Reading a Helical, Mixed-Charge Face: an Antibody Fv against a Bacterial Dehydratase

The difficulty of this site is that grease and charge sit side by side. Alanine, leucine, valine and methionine side chains form shallow hydrophobic patches on helices, while lysines and aspartates stand close around them. A binder has to fill the patches without stranding a charge in them, and has to meet each charged neighbor with the right partner. The target is a putative pterin-4-alpha-carbinolamine dehydratase from bacteria, and the binder is an antibody Fv. Nothing described here has been made or tested in a laboratory: the structures are computed, and every effect on binding is a prediction.

Target sequence: MSNLKDEKCVPCMGGIPPLSLAAIRTYQPEAPDWELLEEDGIQKIRRNFAFDKYPLALAFVQQVGMLAEDEGHHPVMVVEWGRVTVTWWTHKIKGLHRNDFIMAAKSDDLYQALVAN
Starting binder, heavy chain then light chain: VH: QVQLQESGPGLVKPSQTLSLSCTVSGGSSSKRRSADSWIRQYPGKGLEWIGYIILKGMTNYNPSLKSRITISQHTSENQFSLKLNSVTVADTAVYYCARLELPTRRAKNRRIWGQGTMVTVSS VL: QSVLTQPPSASGSPGQSVTISCTGTSSEIVSDGSLSWYQHHPGKAPKLIISEASKRPSGVPDRFSGSKSGNTASLTVSGLQAEDEAEYYCSSITYNASRVFGGGTKLTVL

Predicted complex (target, then binder):
Amino acid sequence: MSNLKDEKCVPCMGGIPPLSLAAIRTYQPEAPDWELLEEDGIQKIRRNFAFDKYPLALAFVQQVGMLAEDEGHHPVMVVEWGRVTVTWWTHKIKGLHRNDFIMAAKSDDLYQALVAN
Amino acid sequence: QVQLQESGPGLVKPSQTLSLSCTVSGGSSSKRRSADSWIRQYPGKGLEWIGYIILKGMTNYNPSLKSRITISQHTSENQFSLKLNSVTVADTAVYYCARLELPTRRAKNRRIWGQGTMVTVSS
Amino acid sequence: QSVLTQPPSASGSPGQSVTISCTGTSSEIVSDGSLSWYQHHPGKAPKLIISEASKRPSGVPDRFSGSKSGNTASLTVSGLQAEDEAEYYCSSITYNASRVFGGGTKLTVL
């Protein structure tokens, strides 16, 4: 299994099916802290990121946002005191794509660089 | 055991571009995800953070230096570099590279510093 | 000017305790999770001695301790030894996710 964090997102063409559960299980080890969930029939992955200062939470959101723009794939993010919630899925296919796991893994790296560096 | 070593010219003339490299050796020879930083220390003064790069292109630079800095990661990720444009005597410092090795399923993160290289900006 | 203020110097005799302060210029600067102290002997790499305000990495003597109250961090070196003579820097993350260092404190062992 290659490291998803080394990959770039690829354009997602509509009309392909979302990842099967079996495929999702092959990617989850690369993003182990991300919860698989389903909302209105759409599978998504989500992680809560903890912060002890609100400005650091805002900085994290800005970094994930810039990553999203660079890769052409964008998440939902909710910022609140003590926490940022990031949710990845692919709108065009109404479910999960390999790109979502690539971006989840990269979101984890941005968090670690921010809080551990 | 991972080691970092800075390399580059010890003397640079004012208005030129300072170019430094950091070579990462030891430990695992495979690519490792990292946030790679440059820090400098003025003679007789404190440390100043220059910036870091992560994910082969996402940068965060010290705002006071931002317009003059480029930090790059090498394709193998065992080397990264700093370019500082339009140097003046005020850029004379010891330059350090540092790597934050990001966690894996089996390893926690780790911070490693180089020993530093002296750069003098003088006519 | 540094956004983290440290006294420029400190001194003590062997066996004594010395405390070095680090105060942020804004209440949002000093984060527990990003607050670090570095020991730097000239000619060598800086060495991390305190992380996350008060945690001591493996291999750092227990005579080094760190604490934080509000926007002020403190590094205490107890049982001072000659080898502790060095420059000490605090470091934290600013609002824009940039890391900053304090101006440094030159600790002299008398």
């Amino acid at each position: 299994m290659s490291n998803l964090k080394d990959e770039k997102c690829v354009p997602c063409m509509g009309g392909i099916p979302p990842l099967s559960l079996a495929a999702i299980r092959t990617y989850q080890p690369e993003a182990p802290d991300w919860e698989l969930l389903e909302e209105d029939g759409i599978q998504k992955i989500r992680r809560n990121f903890a912060f002890d200062k609100y400005p650091l939470a805002l900085a994290f959101v800005q970094q994930v946002g810039m990553l999203a723009e660079d890769e052409g794939h964008h998440p939902v993010m909710v910022v609140e005191w003590g926490r940022v919630t990031v949710t990845w899925w692919t709108h065009k296919i109404k479910g999960l794509h390999r790109n979502d796991f690539i971006m989840a893994a990269k979101s984890d790296d941005l968090y670690q660089a921010l809080v551990a560096n | 055991q991972v080691q970092l070593q800075e390399s580059g010219p010890g003397l640079v003339k004012p208005s030129q571009t300072l170019s430094l490299s950091c070579t990462v050796s030891g430990g695992s020879s495979s690519k490792r995800r990292s946030a790679d930083s440059w820090i400098r220390q003025y003679p007789g003064k404190g440390l100043e953070w220059i910036g870091y790069i992560i994910l082969k292109g996402m940068t965060n630079y010290n705002p006071s230096l931002k317009s003059r800095i480029t930090i790059s990661q090498h394709t193998s990720e065992n080397q990264f570099s700093l370019k500082l444009n339009s140097v003046t005597v005020a850029d004379t410092a010891v330059y350090y590279c540092a790597r934050l090795e990001l966690p894996t399923r089996r390893a926690k993160n780790r911070r490693i510093w180089g020993q530093g290289t002296m750069v003098t900006v003088s006519s | 000017q540094s956004v983290l203020t440290q006294p420029p110097s400190a001194s003590g005799s062997p066996g004594q305790s010395v405390t070095i302060s680090c105060t942020g210029t804004s209440s949002e600067i000093v984060s527990d999770g990003s607050l670090s102290w570095y020991q730097h002997h000239p000619g060598k790499a800086p060495k991390l001695i305190i992380s996350e305000a008060s945690k001591r990495p493996s291999g750092v003597p227990d005579r080094f301790s760190g604490s934080k109250s509000g926007n002020t961090a403190s590094l205490t070196v107890s049982g001072l030894q000659a080898e502790d003579e060095a420059e000490y820097y605090c470091s934290s993350i600013t609002y824009n996710a940039s890391r900053v260092f304090g101006g440094g404190t030159k600790l002299t062992v008398l």

Numbering runs sequentially along each chain, so it does not follow antibody conventions. In the starting model, the heavy chain covers the target's last helix, with Y52 on A113, L55 on L67 and L110, and L100 on A116 and N117. The light chain sits over D52, K53, P55 and L56, and its I93 also reaches L114.

The first mutant carries light-chain V30A. V30, in CDR-L1, makes only slight contact with the target's K53. With V30A, the overall complex is predicted to be more tightly bound, so the edit joins the parent sequence. A30 lies lightly against D52, K53 and L56, and heavy-chain R33 no longer sits close to the like-charged K5. The smaller side chain may let the loop settle better, though such light contacts explain little by themselves.

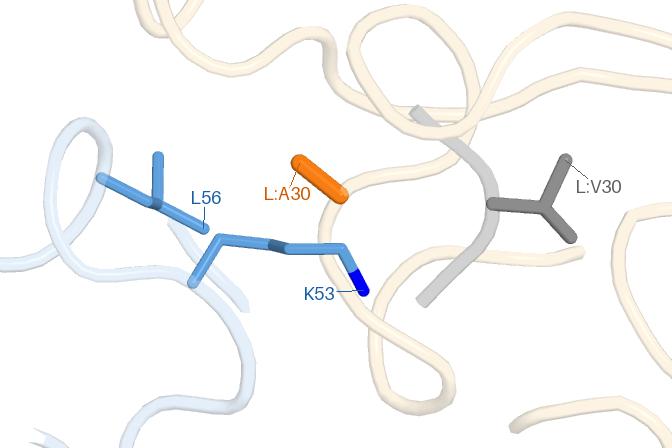
Light-chain V30A beside target K53 and L56, with the old side chain in gray, the new one in orange and the target's residues in blue. These views use one predicted model apiece and draw its polar contacts as dashes; the text follows the consensus of the predictions, so the two can differ.

The next mutant combines heavy-chain Y52I + light-chain S31D. Y52, in CDR-H2, packs against the target's A113; S31, in CDR-L1, lightly touches D52 and L56. Scored as a pair, the verdict is a prediction of strongly detrimental, and the parent sequence stands. I52 leaves A113 for N117, while D31 presses against D52, acid to acid. Lost aromatic packing and charge repulsion are both plausible causes, but the pair cannot separate them.

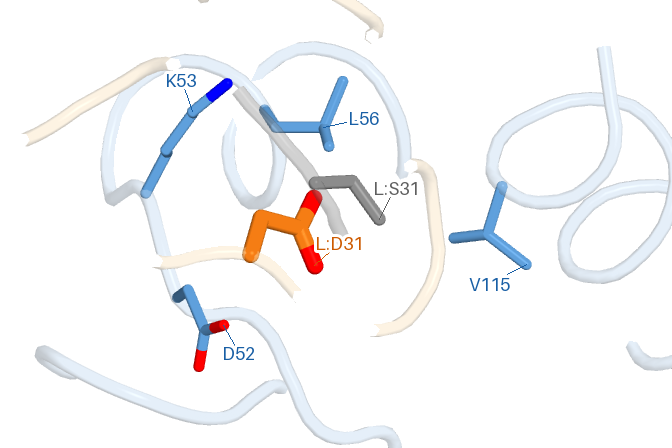
Light-chain S31D near target D52, K53, L56 and V115.

Heavy-chain G57R comes next. G57, in CDR-H2, has no steady contact with the target. Versus the parent sequence, this mutant is predicted to bind better, and R57 is carried forward. The new arginine forms a salt bridge with the target's D70, although it also lies near K8, which has the same charge. Light-chain I93 now packs on L56 and L114 as well. The likely reason is the opposite-charge pairing with D70, which seems to outweigh the repulsion from K8.

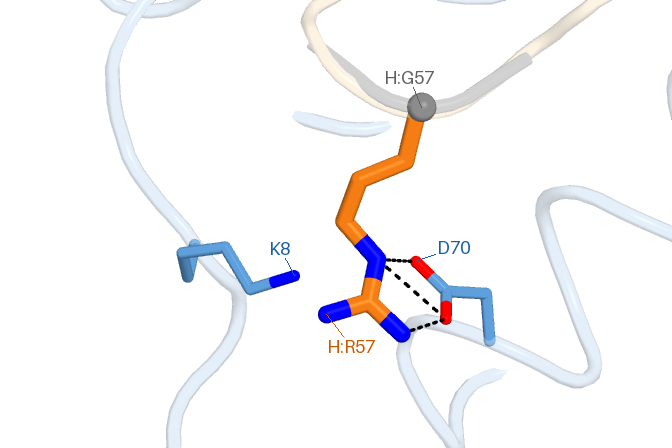
Heavy-chain G57R between target K8 and D70.

The following mutant pairs heavy-chain A35S + light-chain I93V. A35, in CDR-H1, lightly touches the target's A113 and N117; I93, in CDR-L3, packs on L56 and L114. The overall complex is predicted to be more loosely bound, and neither edit is kept. S35 touches the same two residues as before, while V93 has only light contact with L56, L114 and N117. The shorter valine probably fills the greasy pocket less well, but the serine may contribute too.

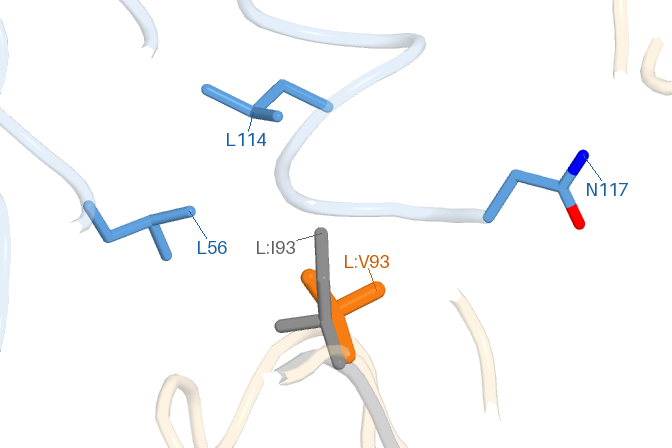
Light-chain I93V facing target L56, L114 and N117.

Heavy-chain R111N + light-chain Y95D is next. The side chain of R111, in CDR-H3, hydrogen-bonds to the backbone of the target's A116; Y95, in CDR-L3, packs on K53 and P55. Scored together, these edits are predicted to be inconsequential, and the parent sequence is unchanged. N111 has no steady contact. D95 keeps P55 and gains a backbone-to-backbone hydrogen bond with L56. Gains and losses may cancel, but the pair does not show what either edit does alone.

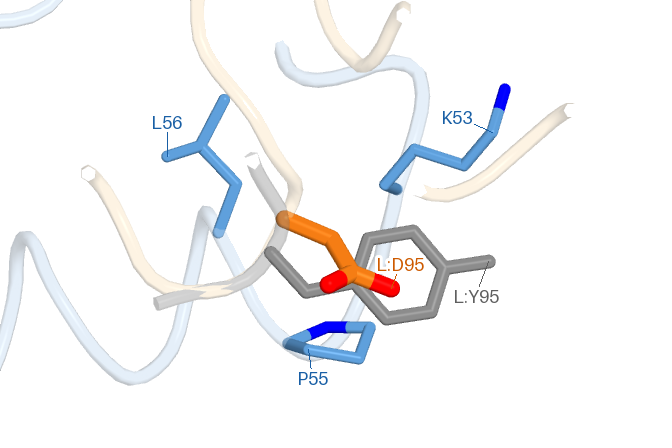
Light-chain Y95D by target K53, P55 and L56.

Light-chain G33E changes a CDR-L1 glycine that lightly touches the target's V115 and A116. Versus the parent sequence, the mutant is predicted to bind worse, and the edit is dropped. This happens even though E33 packs on V115 and hydrogen-bonds to Y111. Elsewhere, heavy-chain L55 loses D109 and light-chain I93 trades L114 for V115. A bulky charged side chain in place of glycine probably disturbs more than it adds.

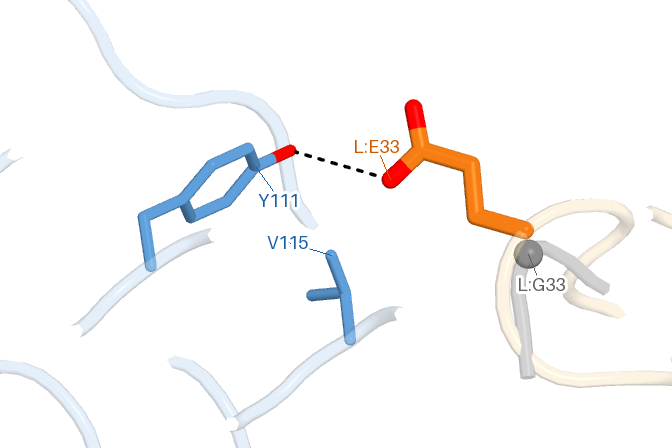
Light-chain G33E near target Y111 and V115.

Heavy-chain L100I reshapes a CDR-H3 side chain that packs on the target's A116 and N117. With it, the overall complex is predicted to be more loosely bound, so L100 stays. I100 still packs on both residues, so its own contacts do not explain the result. The losses lie elsewhere: heavy-chain R105 leaves P29, and light-chain I93 leaves L114. Isoleucine is as greasy as leucine but branches differently, so shape is the likelier issue.

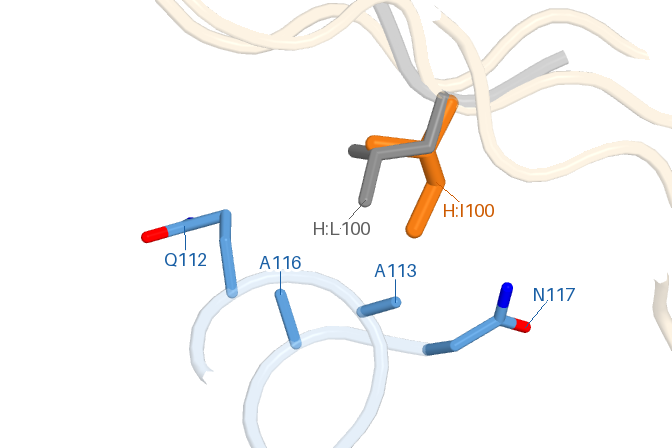
Heavy-chain L100I against target Q112, A113, A116 and N117.

Light-chain G33P returns to the glycine that lightly touches V115 and A116. Scored on its own, this edit draws a strongly detrimental prediction, and G33 remains in the parent sequence. P33 only grazes the target's D52, and the neighboring D32 loses its backbone hydrogen bond to that residue. Proline is rigid where glycine is flexible, so the loop probably cannot keep its earlier shape.

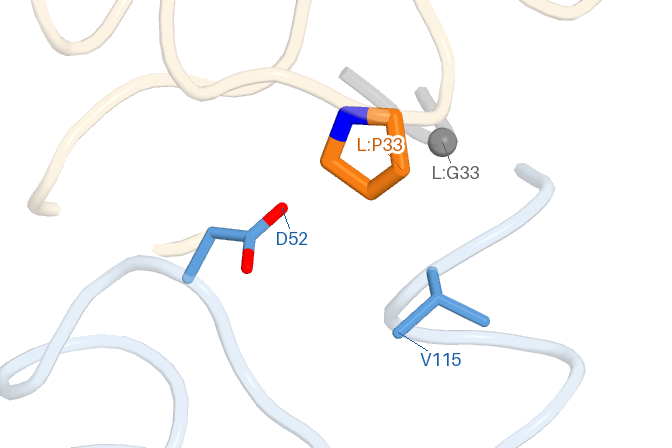
Light-chain G33P with target D52 and V115.

Light-chain I29E puts an acid in CDR-L1, where I29 lightly touches the target's K53. Versus the parent sequence, this mutant is predicted to bind worse, and it is set aside. E29 still only grazes K53, without a salt bridge. S31 and G33 gain hydrogen bonds to D52, but I93 loses its packing on L56 and L114. Giving up that hydrophobic contact probably costs more than the new polar contacts return.

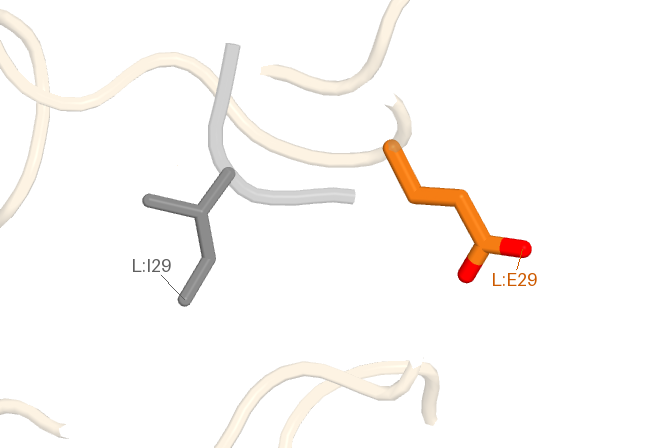
Light-chain I29E in its loop, with no target residue close enough to be drawn.

Heavy-chain L100K places a charge where L100 packs on A116 and N117. The overall complex is predicted to be much more loosely bound, and the edit is rejected. K100 still packs on both residues, and its side chain adds a hydrogen bond to the backbone of the target's Q112. Light-chain I93, however, loses L56. A positive charge suits this largely greasy spot poorly, and one hydrogen bond does not appear to pay for it.

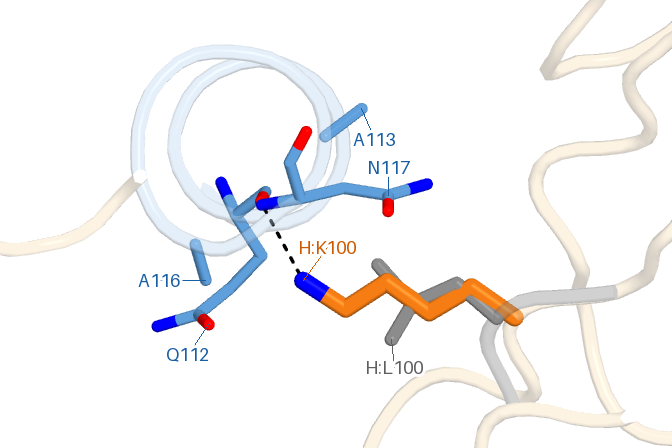
Heavy-chain L100K among target Q112, A113, A116 and N117.

Heavy-chain L102Y enlarges a CDR-H3 side chain that packs on the target's D109. Scored alone, the edit is predicted to be strongly detrimental, and L102 is retained. Y102 reaches both D109 and Q112, yet P103 loses Q112, R105 loses P29 and light-chain I93 loses L56. The larger ring probably crowds its neighbors, so local contact is gained at the expense of the wider interface.

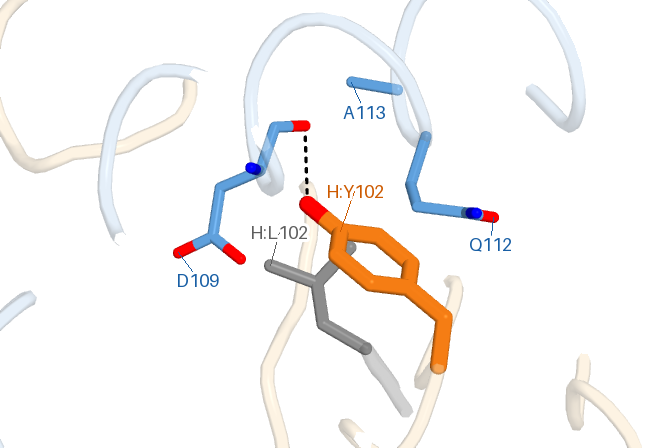
Heavy-chain L102Y close to target D109, Q112 and A113.

Light-chain Y95W swaps one aromatic for a larger one where Y95 packs on K53 and P55. Versus the parent sequence, the mutant is predicted to bind worse, and Y95 stays for now. W95 keeps P55 but loses K53, while I93 shifts from L56 and L114 to V115. The extra bulk probably pushes CDR-L3 out of its better position.

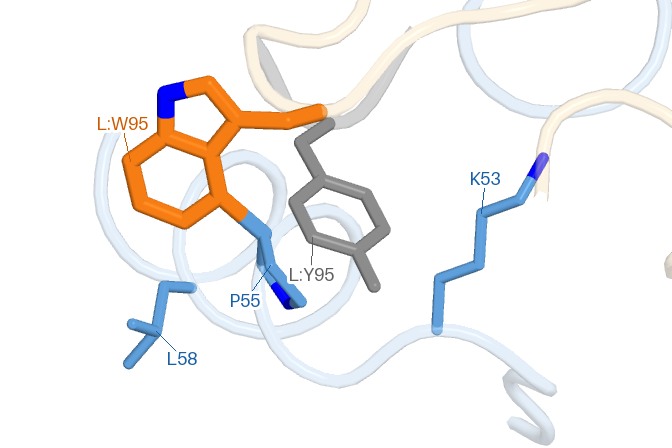
Light-chain Y95W near target K53, P55 and L58.

Heavy-chain I54V + light-chain Y95D come as a pair. I54, in CDR-H2, packs on the target's D109, and Y95 packs on K53 and P55. With both edits, the overall complex is predicted to be more tightly bound, and both enter the parent sequence. V54 now packs on A113, as does heavy-chain A35. D95 keeps K53 and P55 and forms a backbone-to-backbone hydrogen bond with L56. Smaller valine may suit the alanine surface, and an acid suits the lysine, but the credit belongs to the pair.

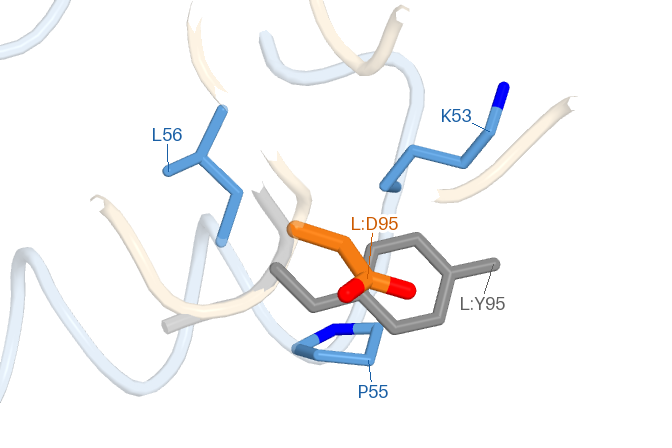
Light-chain Y95D beside target K53, P55 and L56.

Heavy-chain R33K exchanges one basic residue for another in CDR-H1. R33 packs on the target's K5 and D6 and forms a salt bridge with D6. Scored against the parent sequence, the edit is predicted to be inconsequential, and R33 stays. K33 keeps the same packing and the same salt bridge. Positive charge seems to be what matters here, and either side chain supplies it.

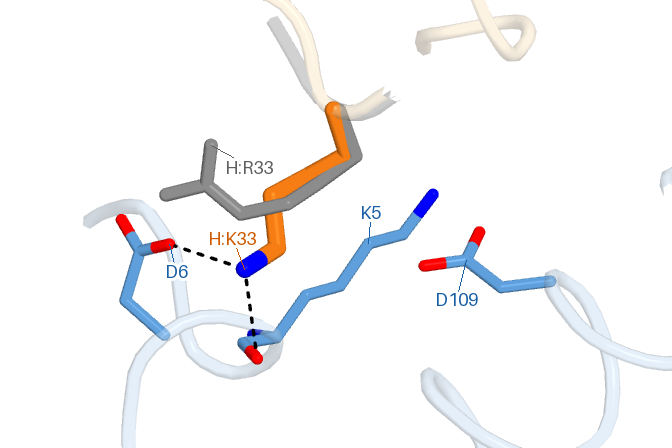
Heavy-chain R33K facing target K5, D6 and D109.

The last mutant joins heavy-chain A35L + heavy-chain Y52V. Both A35 and Y52 pack on the target's A113. Versus the parent sequence, it is predicted to bind far worse, and neither edit is kept. L35 still packs on A113, but V52 has no steady contact. Heavy-chain S37 loses its hydrogen bond to N117, V54 loses A113, and P103 loses Q112. Extra bulk at one position and a lost aromatic at the other could both contribute.

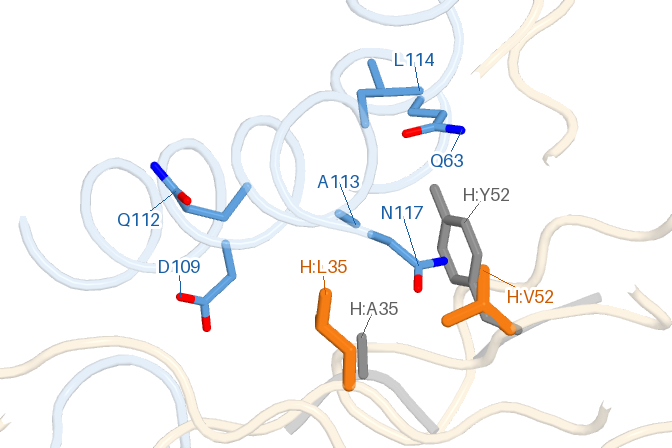
Heavy-chain A35L + Y52V around target Q63, D109, Q112, A113, L114 and N117.

The overall best design is therefore the starting binder with light-chain V30A, heavy-chain G57R, heavy-chain I54V and light-chain Y95D. It is predicted to bind far better than the start, and its modelled interface is confident.

Final binder, heavy chain then light chain: VH: QVQLQESGPGLVKPSQTLSLSCTVSGGSSSKRRSADSWIRQYPGKGLEWIGYIVLKRMTNYNPSLKSRITISQHTSENQFSLKLNSVTVADTAVYYCARLELPTRRAKNRRIWGQGTMVTVSS VL: QSVLTQPPSASGSPGQSVTISCTGTSSEIASDGSLSWYQHHPGKAPKLIISEASKRPSGVPDRFSGSKSGNTASLTVSGLQAEDEAEYYCSSITDNASRVFGGGTKLTVL

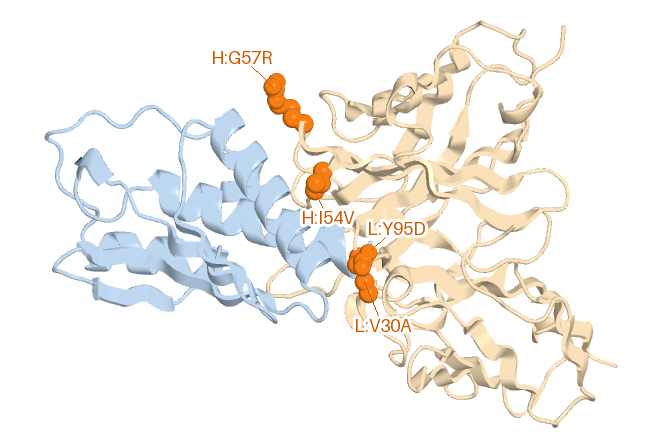
The whole final complex, with the target in pale blue, the binder in pale orange and the side chains that differ from the start as orange spheres.

For this target, the predictions favor a greasy heavy-chain core ringed by well-placed charges. Leucine is preferred at heavy-chain 100 and 102: isoleucine or lysine at 100 and tyrosine at 102 all score worse. Y52 looks worth keeping on A113, since both mutants that replace it fare far worse, though each carries a second edit. A35 is best left small, with the same caution. Basic side chains suit heavy-chain 33, facing D6, and heavy-chain 57, facing D70.

On the light chain, the predictions favor alanine at 30, isoleucine at 29 and glycine at 33, where both glutamate and proline lose ground. I93 should keep its hold on L56 and L114; its valine edit was tested only alongside another, but that packing is also weakened in several poorer mutants. At 95, tryptophan is unfavorable, while aspartate is tolerated in one pair and part of a gain in another, where it accompanies V54. Avoid adding acid near D52, charge in the greasy patch around A116, and bulk that improves one contact while loosening its neighbors.